# Tuning a nanobody against a Desulfobotulus helix-turn-helix protein

The starting design is a 120-residue nanobody (VHH) that sets all three CDR loops against a patch of helices and loops on a helix-turn-helix protein from Desulfobotulus. Every structure and binding effect described here is a computed prediction rather than a measurement.

Target sequence: MNDINAILYEALIQNREDQALVPQVATMAGMAARTVYEYCADPRRTPDIRAIRAAFAVTQSPTIKMLLEPPGWRLVPVADLATPQTDSLSREIEDVVIHTGKLLQHLREGLKSRETATVVKTARLIGRLETEVMEVRRLFEDTIRQGGEWEMSSL

Starting nanobody: QVQLQESGGGLVQPGGSLRLSCAASGSISDILQSGWYRQTPGNQRELVATISGKGNPRYADSLKGRFTISRENAENTVYLQMNSLKPEDTAIYYCKYMDFINDYGPEEYWGQGTQVTVSS

Structure prediction before any mutation:
């Protein structure tokens, strides 16, 4: 079953010992817990996007992640919003280059070995690179929102 | 205290039909879902069918079209009509009720199981 209600049931109800997941989702989504239980139990009930997002935040379910990702897009974690220690865009770009090199080396090893440990390490490096790229993207987006005064001259 | 009484299992020839019943008694207040699961030795229980408190059914993909779940609200009874039975349908069938007790969690109640055997 691949419908949205079955996915929520699997993530929040099925095979879980801690029944506190639904109350957490309900609190985060700003709705009654009974409503979230009904989303899980009734295939004709269309879940509110707030509940779907909250369920992902609480569970990190890969199947909920797939529901939230439009074709051609991926959700990636972002770092805490604390101000980065890095002073310049060039340093952030350098970090991307360094991690891309590590990923390329490990991809070649992963393709040859087929060992589970190597595959897991490769997946972790891909996740790290995605995070670094998103940090660079955030710096550009912040500059655009501030009226387009971009400090490219400081590169 | 909620008690579930299952009935309707037994021995049937291939191509036959059975109707399982599960009546709930006791302090059931707000049924979110009822359903049927089945289990063969050495395997996990697998979903057969569920029906929501508002009467909306869902079926396992492999069983679509042969089984029908229904519910009698006045008697808190859920039924599973099983048609065109095959030897691979041989299993212990369990009913389940999911009752909403409070905001912190539902209670799940399971029956003791009823044997369905499809054999010549």
């Amino acid at each position: 079953m691949n419908d949205i209600n079955a996915i929520l049931y699997e993530a929040l109800i099925q095979n879980r010992e801690d029944q506190a997941l639904v109350p957490q989702v309900a609190t985060m989504a700003g709705m009654a817990a009974r409503t979230v239980y009904e989303y899980c139990a009734d295939p004709r009930r269309t879940p509110d996007i707030r509940a779907i997002r909250a369920a992902f935040a609480v569970t990190q379910s890969p199947t909920i992640k797939m529901l939230l990702e439009p074709p051609g897009w991926r959700l990636v974690p972002v770092a805490d919003l604390a101000t980065p220690q890095t002073d310049s865009l060039s340093r952030e770009i350098e970090d991307v280059v360094i991690h891309t090199g590590k990923l390329l080396q490990h991809l070649r090893e992963g393709l040859k070995s087929r060992e589970t440990a190597t595959v897991v390490k490769t997946a972790r490096l891909i996740g790290r690179l995605e995070t670094e790229v998103m940090e660079v993207r955030r710096l550009f987006e912040d500059t655009i929102r501030q009226g387009g005064e971009w400090e490219m001259s400081s590169l | 205290q909620v008690q579930l009484q299952e009935s309707g299992g037994g021995l049937v020839q291939p191509g036959g039909s059975l109707r399982l019943s599960c009546a709930a008694s006791g302090s059931i207040s707000d049924i979110l879902q009822s359903g049927w699961y089945r289990q063969t030795p050495g395997n996990q229980r697998e979903l057969v069918a569920t029906i929501s408190g508002k009467g909306n059914p869902r079926y396992a993909d492999s069983l679509k079209g042969r089984f029908t779940i229904s519910r009698e609200n006045a008697e808190n009874t859920v039924y599973l009509q099983m048609n065109s039975l095959k030897p691979e349908d041989t299993a212990i069938y369990y009913c389940k009720y999911m009752d909403f007790i409070n905001d912190y969690g539902p209670e799940e109640y399971w029956g003791q199981g009823t044997q369905v055997t499809v054999s010549s």

Residues are numbered sequentially along each chain, not by an antibody scheme.

In CDR1, D30 forms a salt bridge with target R34, L32 rests against target R34 and Y37, and Q33 hydrogen bonds to the backbone of target A41. In CDR2, S52 and N56 both hydrogen bond to target D42, R58 pairs with target D3, and K54 pairs with target E38 while sitting near the like-charged target R45.

CDR3 gathers around target Y37, which meets the binder's F100, P106 and G105 backbone. Binder K96 adds a hydrogen bond to target Y9. Each design below is made from the best one so far, the incumbent, and compared with it.

## 1. L32->I

This CDR1 mutation is computed to be unfavorable. Leucine lies against target R34 and Y37, whereas isoleucine keeps only Y37. The binder also loses the K54 salt bridge to target E38 and the G105 backbone hydrogen bond to target Y37. Isoleucine branches closer to the backbone, which may suit this helix surface less well.

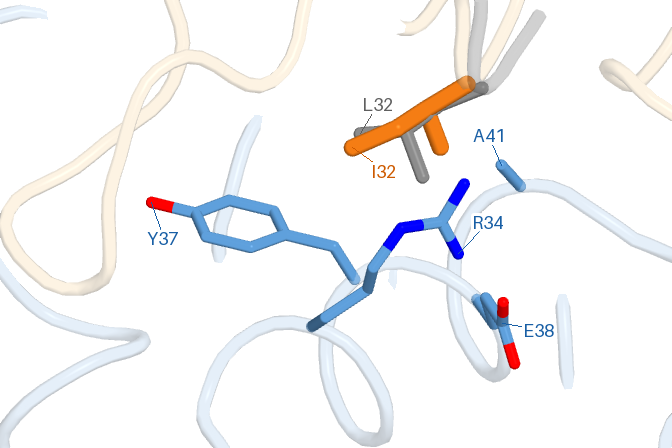
L32->I beside target R34, Y37, E38 and A41, with the old side chain in gray, the new one in orange and target residues in blue. Here and below, any dashes link polar atoms that lie close in one sampled model; the text follows the consensus of the predictions, so the two can differ.

## 2. D103->N

Replacing this CDR3 acid with its neutral amide is also computed to be unfavorable. Both side chains rest on target A33. The asparagine adds a backbone hydrogen bond with target Y37, and binder E108 gains a hydrogen bond to target Y9, while binder K54 loses its pairing with target E38. These mixed changes offer no clear explanation, but they show that extra hydrogen bonds need not improve a design.

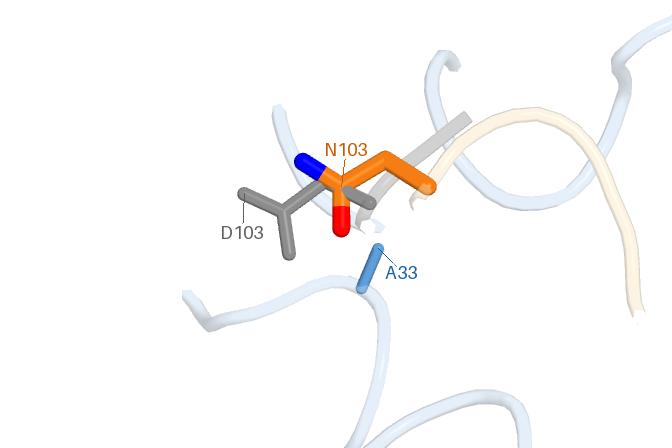
D103->N next to target A33.

## 3. L32->V + K54->F + P106->L

With one mutation in each CDR, this design is computed to be strongly unfavorable. It has no reliable bound pose, so its contacts cannot be read. Two residues that touched target Y37 change together, and the lysine that paired with target E38 becomes an uncharged ring. Any of them could be responsible, and the starting design remains the incumbent.

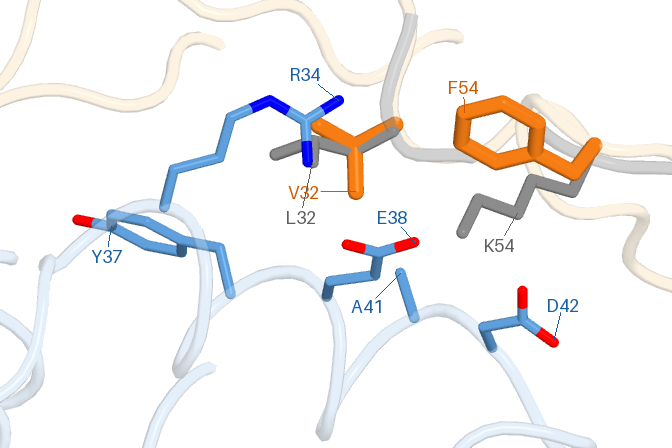
L32->V and K54->F laid onto the earlier design's pose, with target R34, Y37, E38, A41 and D42.

## 4. P106->T

Threonine at this CDR3 position is computed to be favorable, and the design becomes the incumbent. Like proline, it sits against target Y37. Elsewhere, binder L32 gains contact with target E38 and A41, and binder M98 reaches target I13. Removing the proline ring may let the loop, and the nanobody with it, settle differently.

The binder's K54 salt bridge and G105 backbone hydrogen bond both disappear, as in design 1, so neither appears essential.

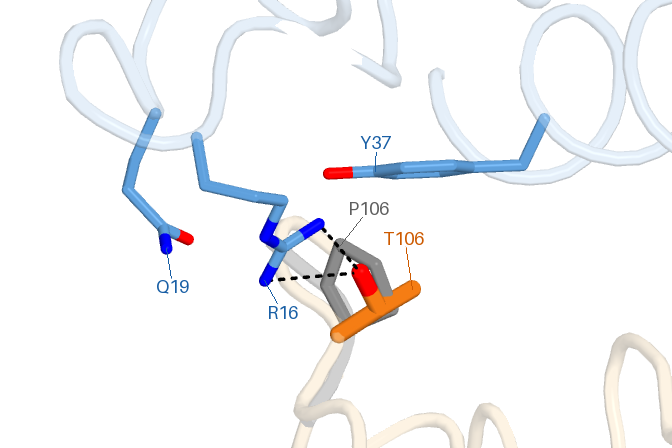
P106->T among target R16, Q19 and Y37.

## 5. G105->R

Next door in CDR3, arginine is computed to be favorable and joins T106 in the incumbent. The contacts say little about why. Glycine only grazes target Y37, and arginine only grazes target Q19 and Y37, with no salt bridge. One possibility is that replacing a flexible glycine steadies the loop.

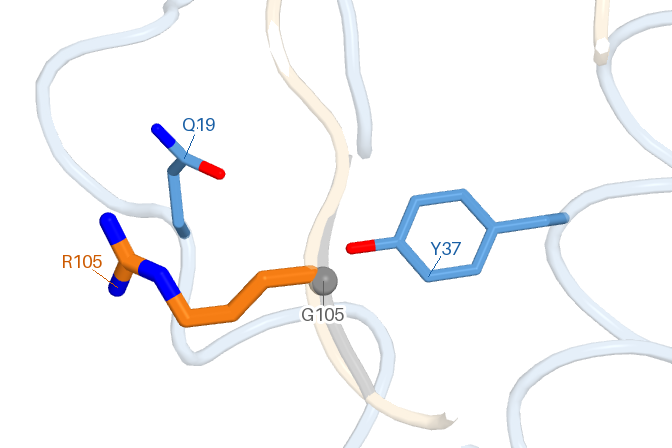
G105->R near target Q19 and Y37.

## 6. R58->A

Trimming this CDR2 arginine is computed to be strongly unfavorable. Alanine still touches target P43 but cannot form the salt bridge with target D3. Other contacts shift too, with binder L32 and Q33 both losing their packing against target A41. The long, charged side chain probably anchors this edge of the interface and helps orient the rest.

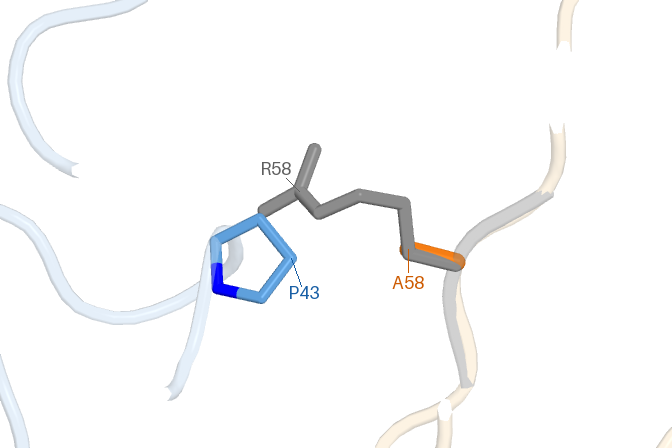
R58->A beside target P43, with the old binder laid onto the new pose.

## 7. I31->L

This conservative CDR1 swap is computed to be unfavorable. Isoleucine has no lasting contact with the target, and leucine merely brushes target R34, so the contacts do not explain the loss. The residue may help shape the loop between binder D30 and L32.

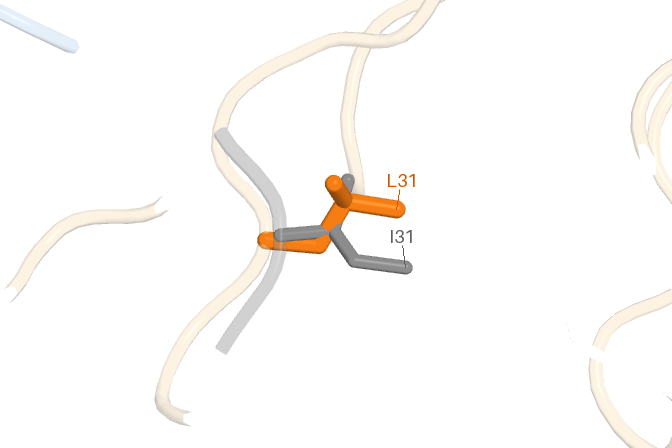
I31->L, with no target residue close enough to draw.

## 8. I28->V

Shortening another CDR1 isoleucine is computed to be about neutral. Neither side chain holds a steady contact with the target, which fits the lack of effect. The incumbent keeps I28.

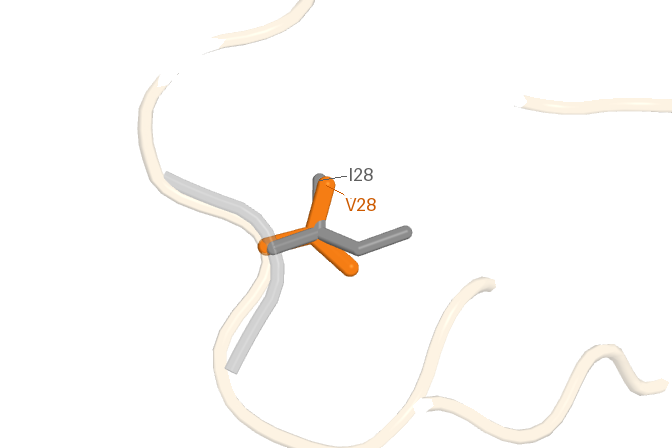
A close-up of I28->V, with no target residue within drawing range.

## 9. D30->N

Taking the charge off this CDR1 residue is computed to be strongly unfavorable. Its salt bridge with target R34 becomes a plain hydrogen bond. The packing that binder L32 and M98 gained in design 4 also goes, and new contacts, including binder Y104 on target P23, do not compensate. Aspartate and asparagine are nearly the same size, so the negative charge is probably what matters.

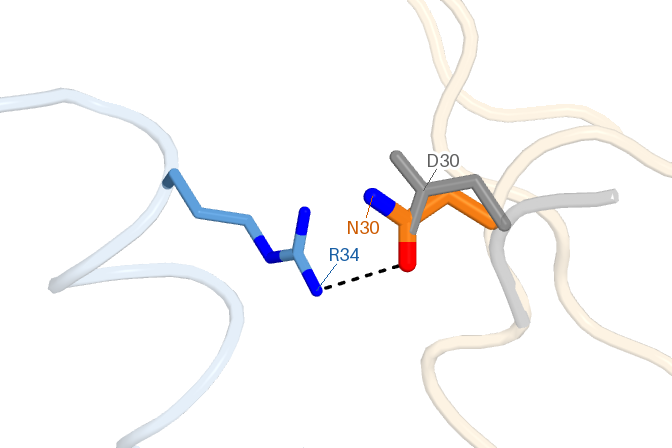
D30->N facing target R34.

## 10. S52->Q

Glutamine at this CDR2 position is computed to be strongly unfavorable, and the nanobody can no longer be placed with confidence. Serine sits directly against target D42 and hydrogen bonds to it. Glutamine can donate hydrogen bonds too, but it is likely too long for so close an approach.

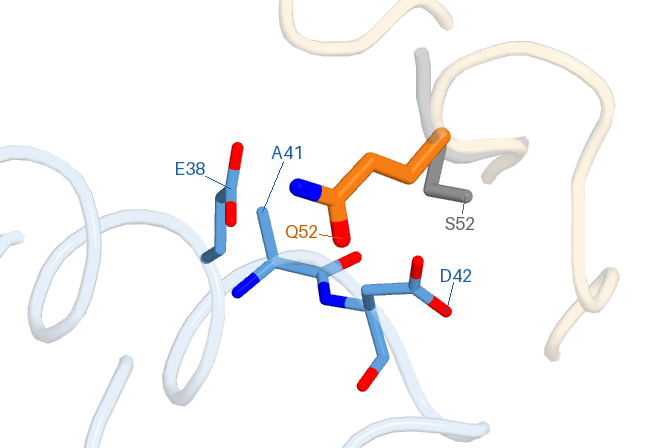
S52->Q laid onto the earlier design's pose, near target E38, A41 and D42.

## 11. N56->G

Removing this CDR2 side chain is computed to make little difference, and the incumbent stands. Asparagine hydrogen bonds to target D42 and lies along target D42, P43 and R44, all of which glycine only skims. Binder Q33 also lets go of target A41.

In exchange, binder S52 meets target A41 and binder K54 gains a backbone hydrogen bond with target R44. These gains may offset the losses, so a residue with many contacts can still be replaceable.

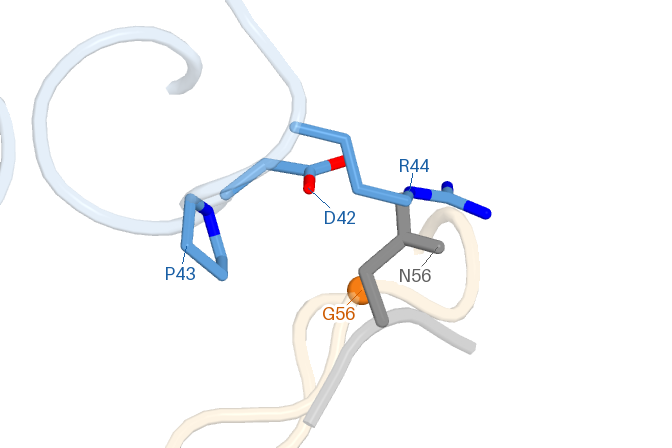
N56->G alongside target D42, P43 and R44.

## 12. R105->Y

Tyrosine in place of the CDR3 arginine is computed to be roughly neutral, so R105 stays. The ring lies against target Q19 and P23, where arginine made only glancing contact with target Q19 and Y37. Since an uncharged residue does as well, the gain in design 5 probably does not depend on positive charge.

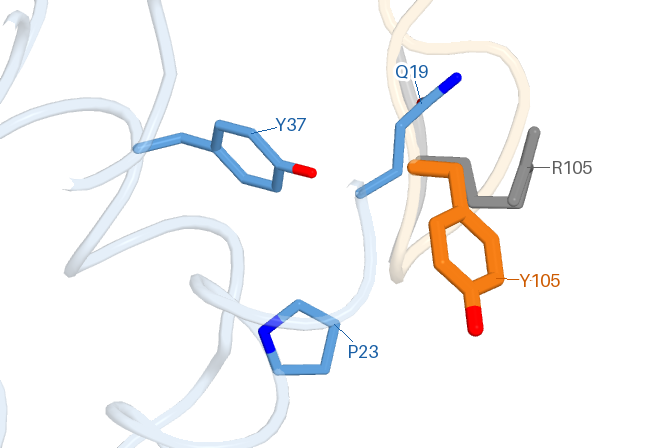
R105->Y with target Q19, P23 and Y37.

## 13. N56->Y + R58->A + R105->G

Together, these mutations are computed to be strongly unfavorable, and no dependable pose emerges. The design repeats the costly removal of the arginine that pairs with target D3 and undoes design 5. It also puts a bulky ring at a position facing target D42, but the tyrosine's own effect cannot be separated from the others.

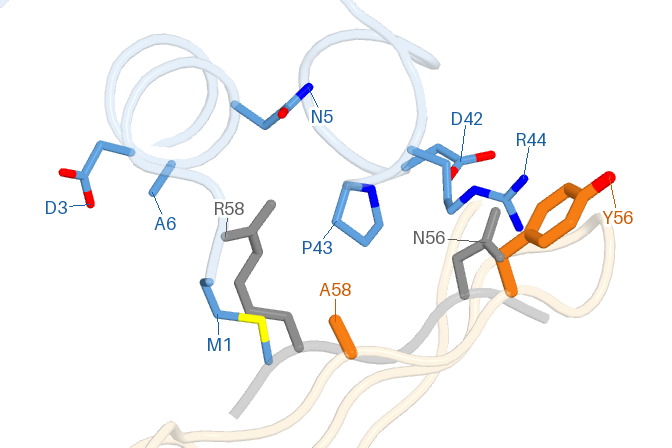
N56->Y and R58->A near target residues including D3, A6, D42, P43 and R44.

## 14. Q33->L + S52->T + Y104->W

This combination across the three CDRs is likewise computed to be strongly unfavorable, with its placement left uncertain. Leucine lacks the amide that hydrogen bonds to the backbone of target A41. Threonine keeps a hydroxyl but adds a methyl near target D42, and tryptophan enlarges a residue that makes a backbone hydrogen bond with target Y37. Each is a plausible cause, and none is tested alone.

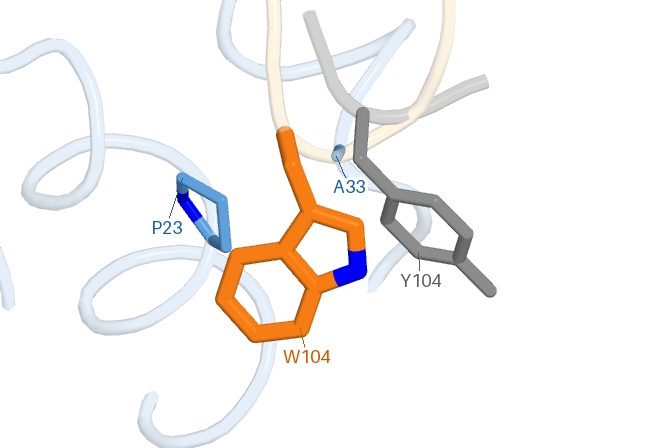
Y104->W beside target P23 and A33.

## 15. D103->K

Reversing this CDR3 charge is computed to be about neutral, and the aspartate is retained. Both residues make only faint contact with target A33 and R34, which may be why lysine is tolerated near an arginine. Although design 2 had a different parent, this suggests that lost charge alone does not explain asparagine's result there.

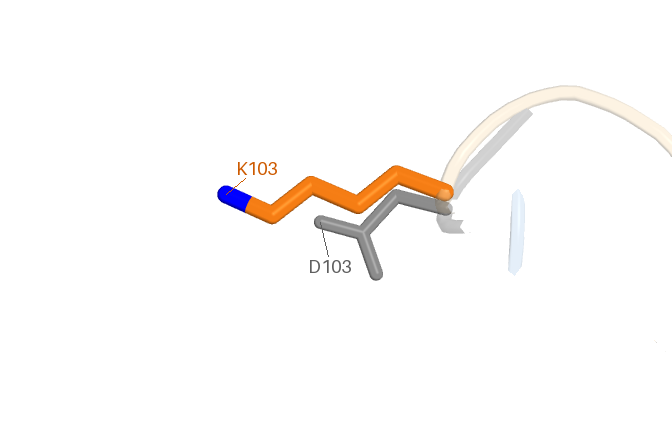
D103->K, with no target residue near enough to be drawn.

## 16. N56->E + F100->W + D103->M

The joint effect is computed to be strongly unfavorable, and there is no trustworthy pose to inspect. Glutamate could be repelled by target D42, to which asparagine hydrogen bonded. Tryptophan might not fit where phenylalanine lies on target R34 and Y37. Methionine replaces a residue with little contact, but the blame cannot be divided.

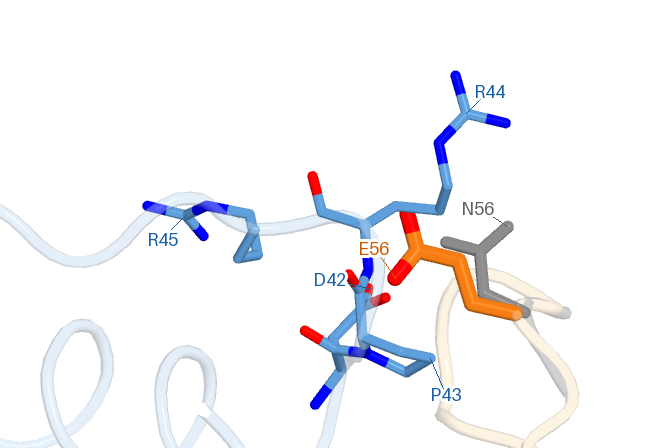
N56->E laid onto the earlier design's pose, with target D42, P43, R44 and R45.

## 17. I28->V + M98->L + D99->N

This set is computed to be favorable, and all three mutations enter the incumbent. In CDR3, L98 rests on target Y9, whereas methionine touched target I13. Binder D103 also gains a salt bridge with target R34.

Binder positions 28 and 99 have no steady target contact before or after. I28->V was neutral alone, which points toward the CDR3 pair, perhaps through a change in loop shape, though neither can be credited individually.

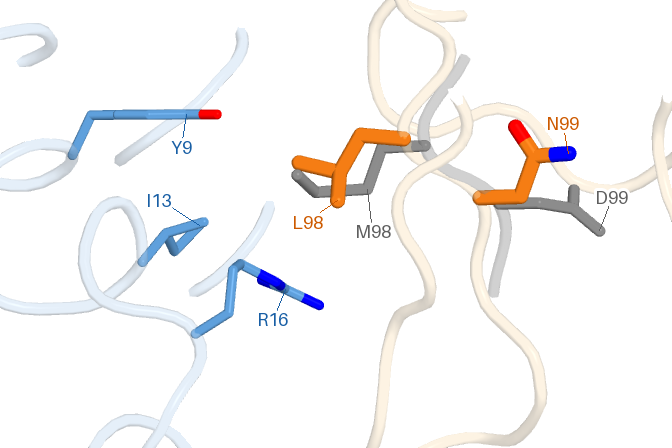
M98->L and D99->N near target Y9, I13 and R16.

## The final design

Design 17 is the best overall, carrying I28->V + M98->L + D99->N + G105->R + P106->T. It is computed to be far more favorable than the start, and its interface is predicted with confidence.

Final nanobody: QVQLQESGGGLVQPGGSLRLSCAASGSVSDILQSGWYRQTPGNQRELVATISGKGNPRYADSLKGRFTISRENAENTVYLQMNSLKPEDTAIYYCKYLNFINDYRTEEYWGQGTQVTVSS

The binder keeps its original links to target D3, Y9, R34, Y37, A41 and D42. CDR3 now also engages a target loop: T106 hydrogen bonds with target R16 and Q19, R105 lies against target Q19, and E108 meets target R16.

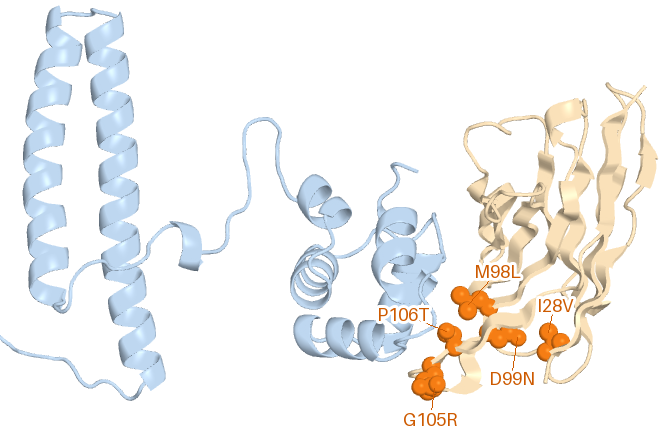
The whole final complex, with the target in pale blue, the binder in pale orange and the side chains that differ from the start as orange spheres.

## What this target wants from a binder

The predictions favor two charged anchors, an acid at binder position 30 for target R34 and an arginine at 58 for target D3. They also favor a small hydrogen-bonding serine at 52 against target D42. A single mutation at any of these carries a large predicted penalty.

Along the target helix bearing Y37, the best design packs leucine at binder position 32 and phenylalanine at 100, with Q33 bonding to the backbone of target A41. The predicted gains come from CDR3: threonine over proline at 106, arginine or tyrosine over glycine at 105, and probably L98 with N99.

There is room for valine at binder position 28, glycine at 56 and lysine at 103, though the last two are tested only before D103 gains its salt bridge. The predictions argue against neutralizing binder D30, truncating R58, lengthening S52 to glutamine, or exchanging leucine and isoleucine at 31 or 32. They also disfavor every combination tried that changes several contacting residues at once.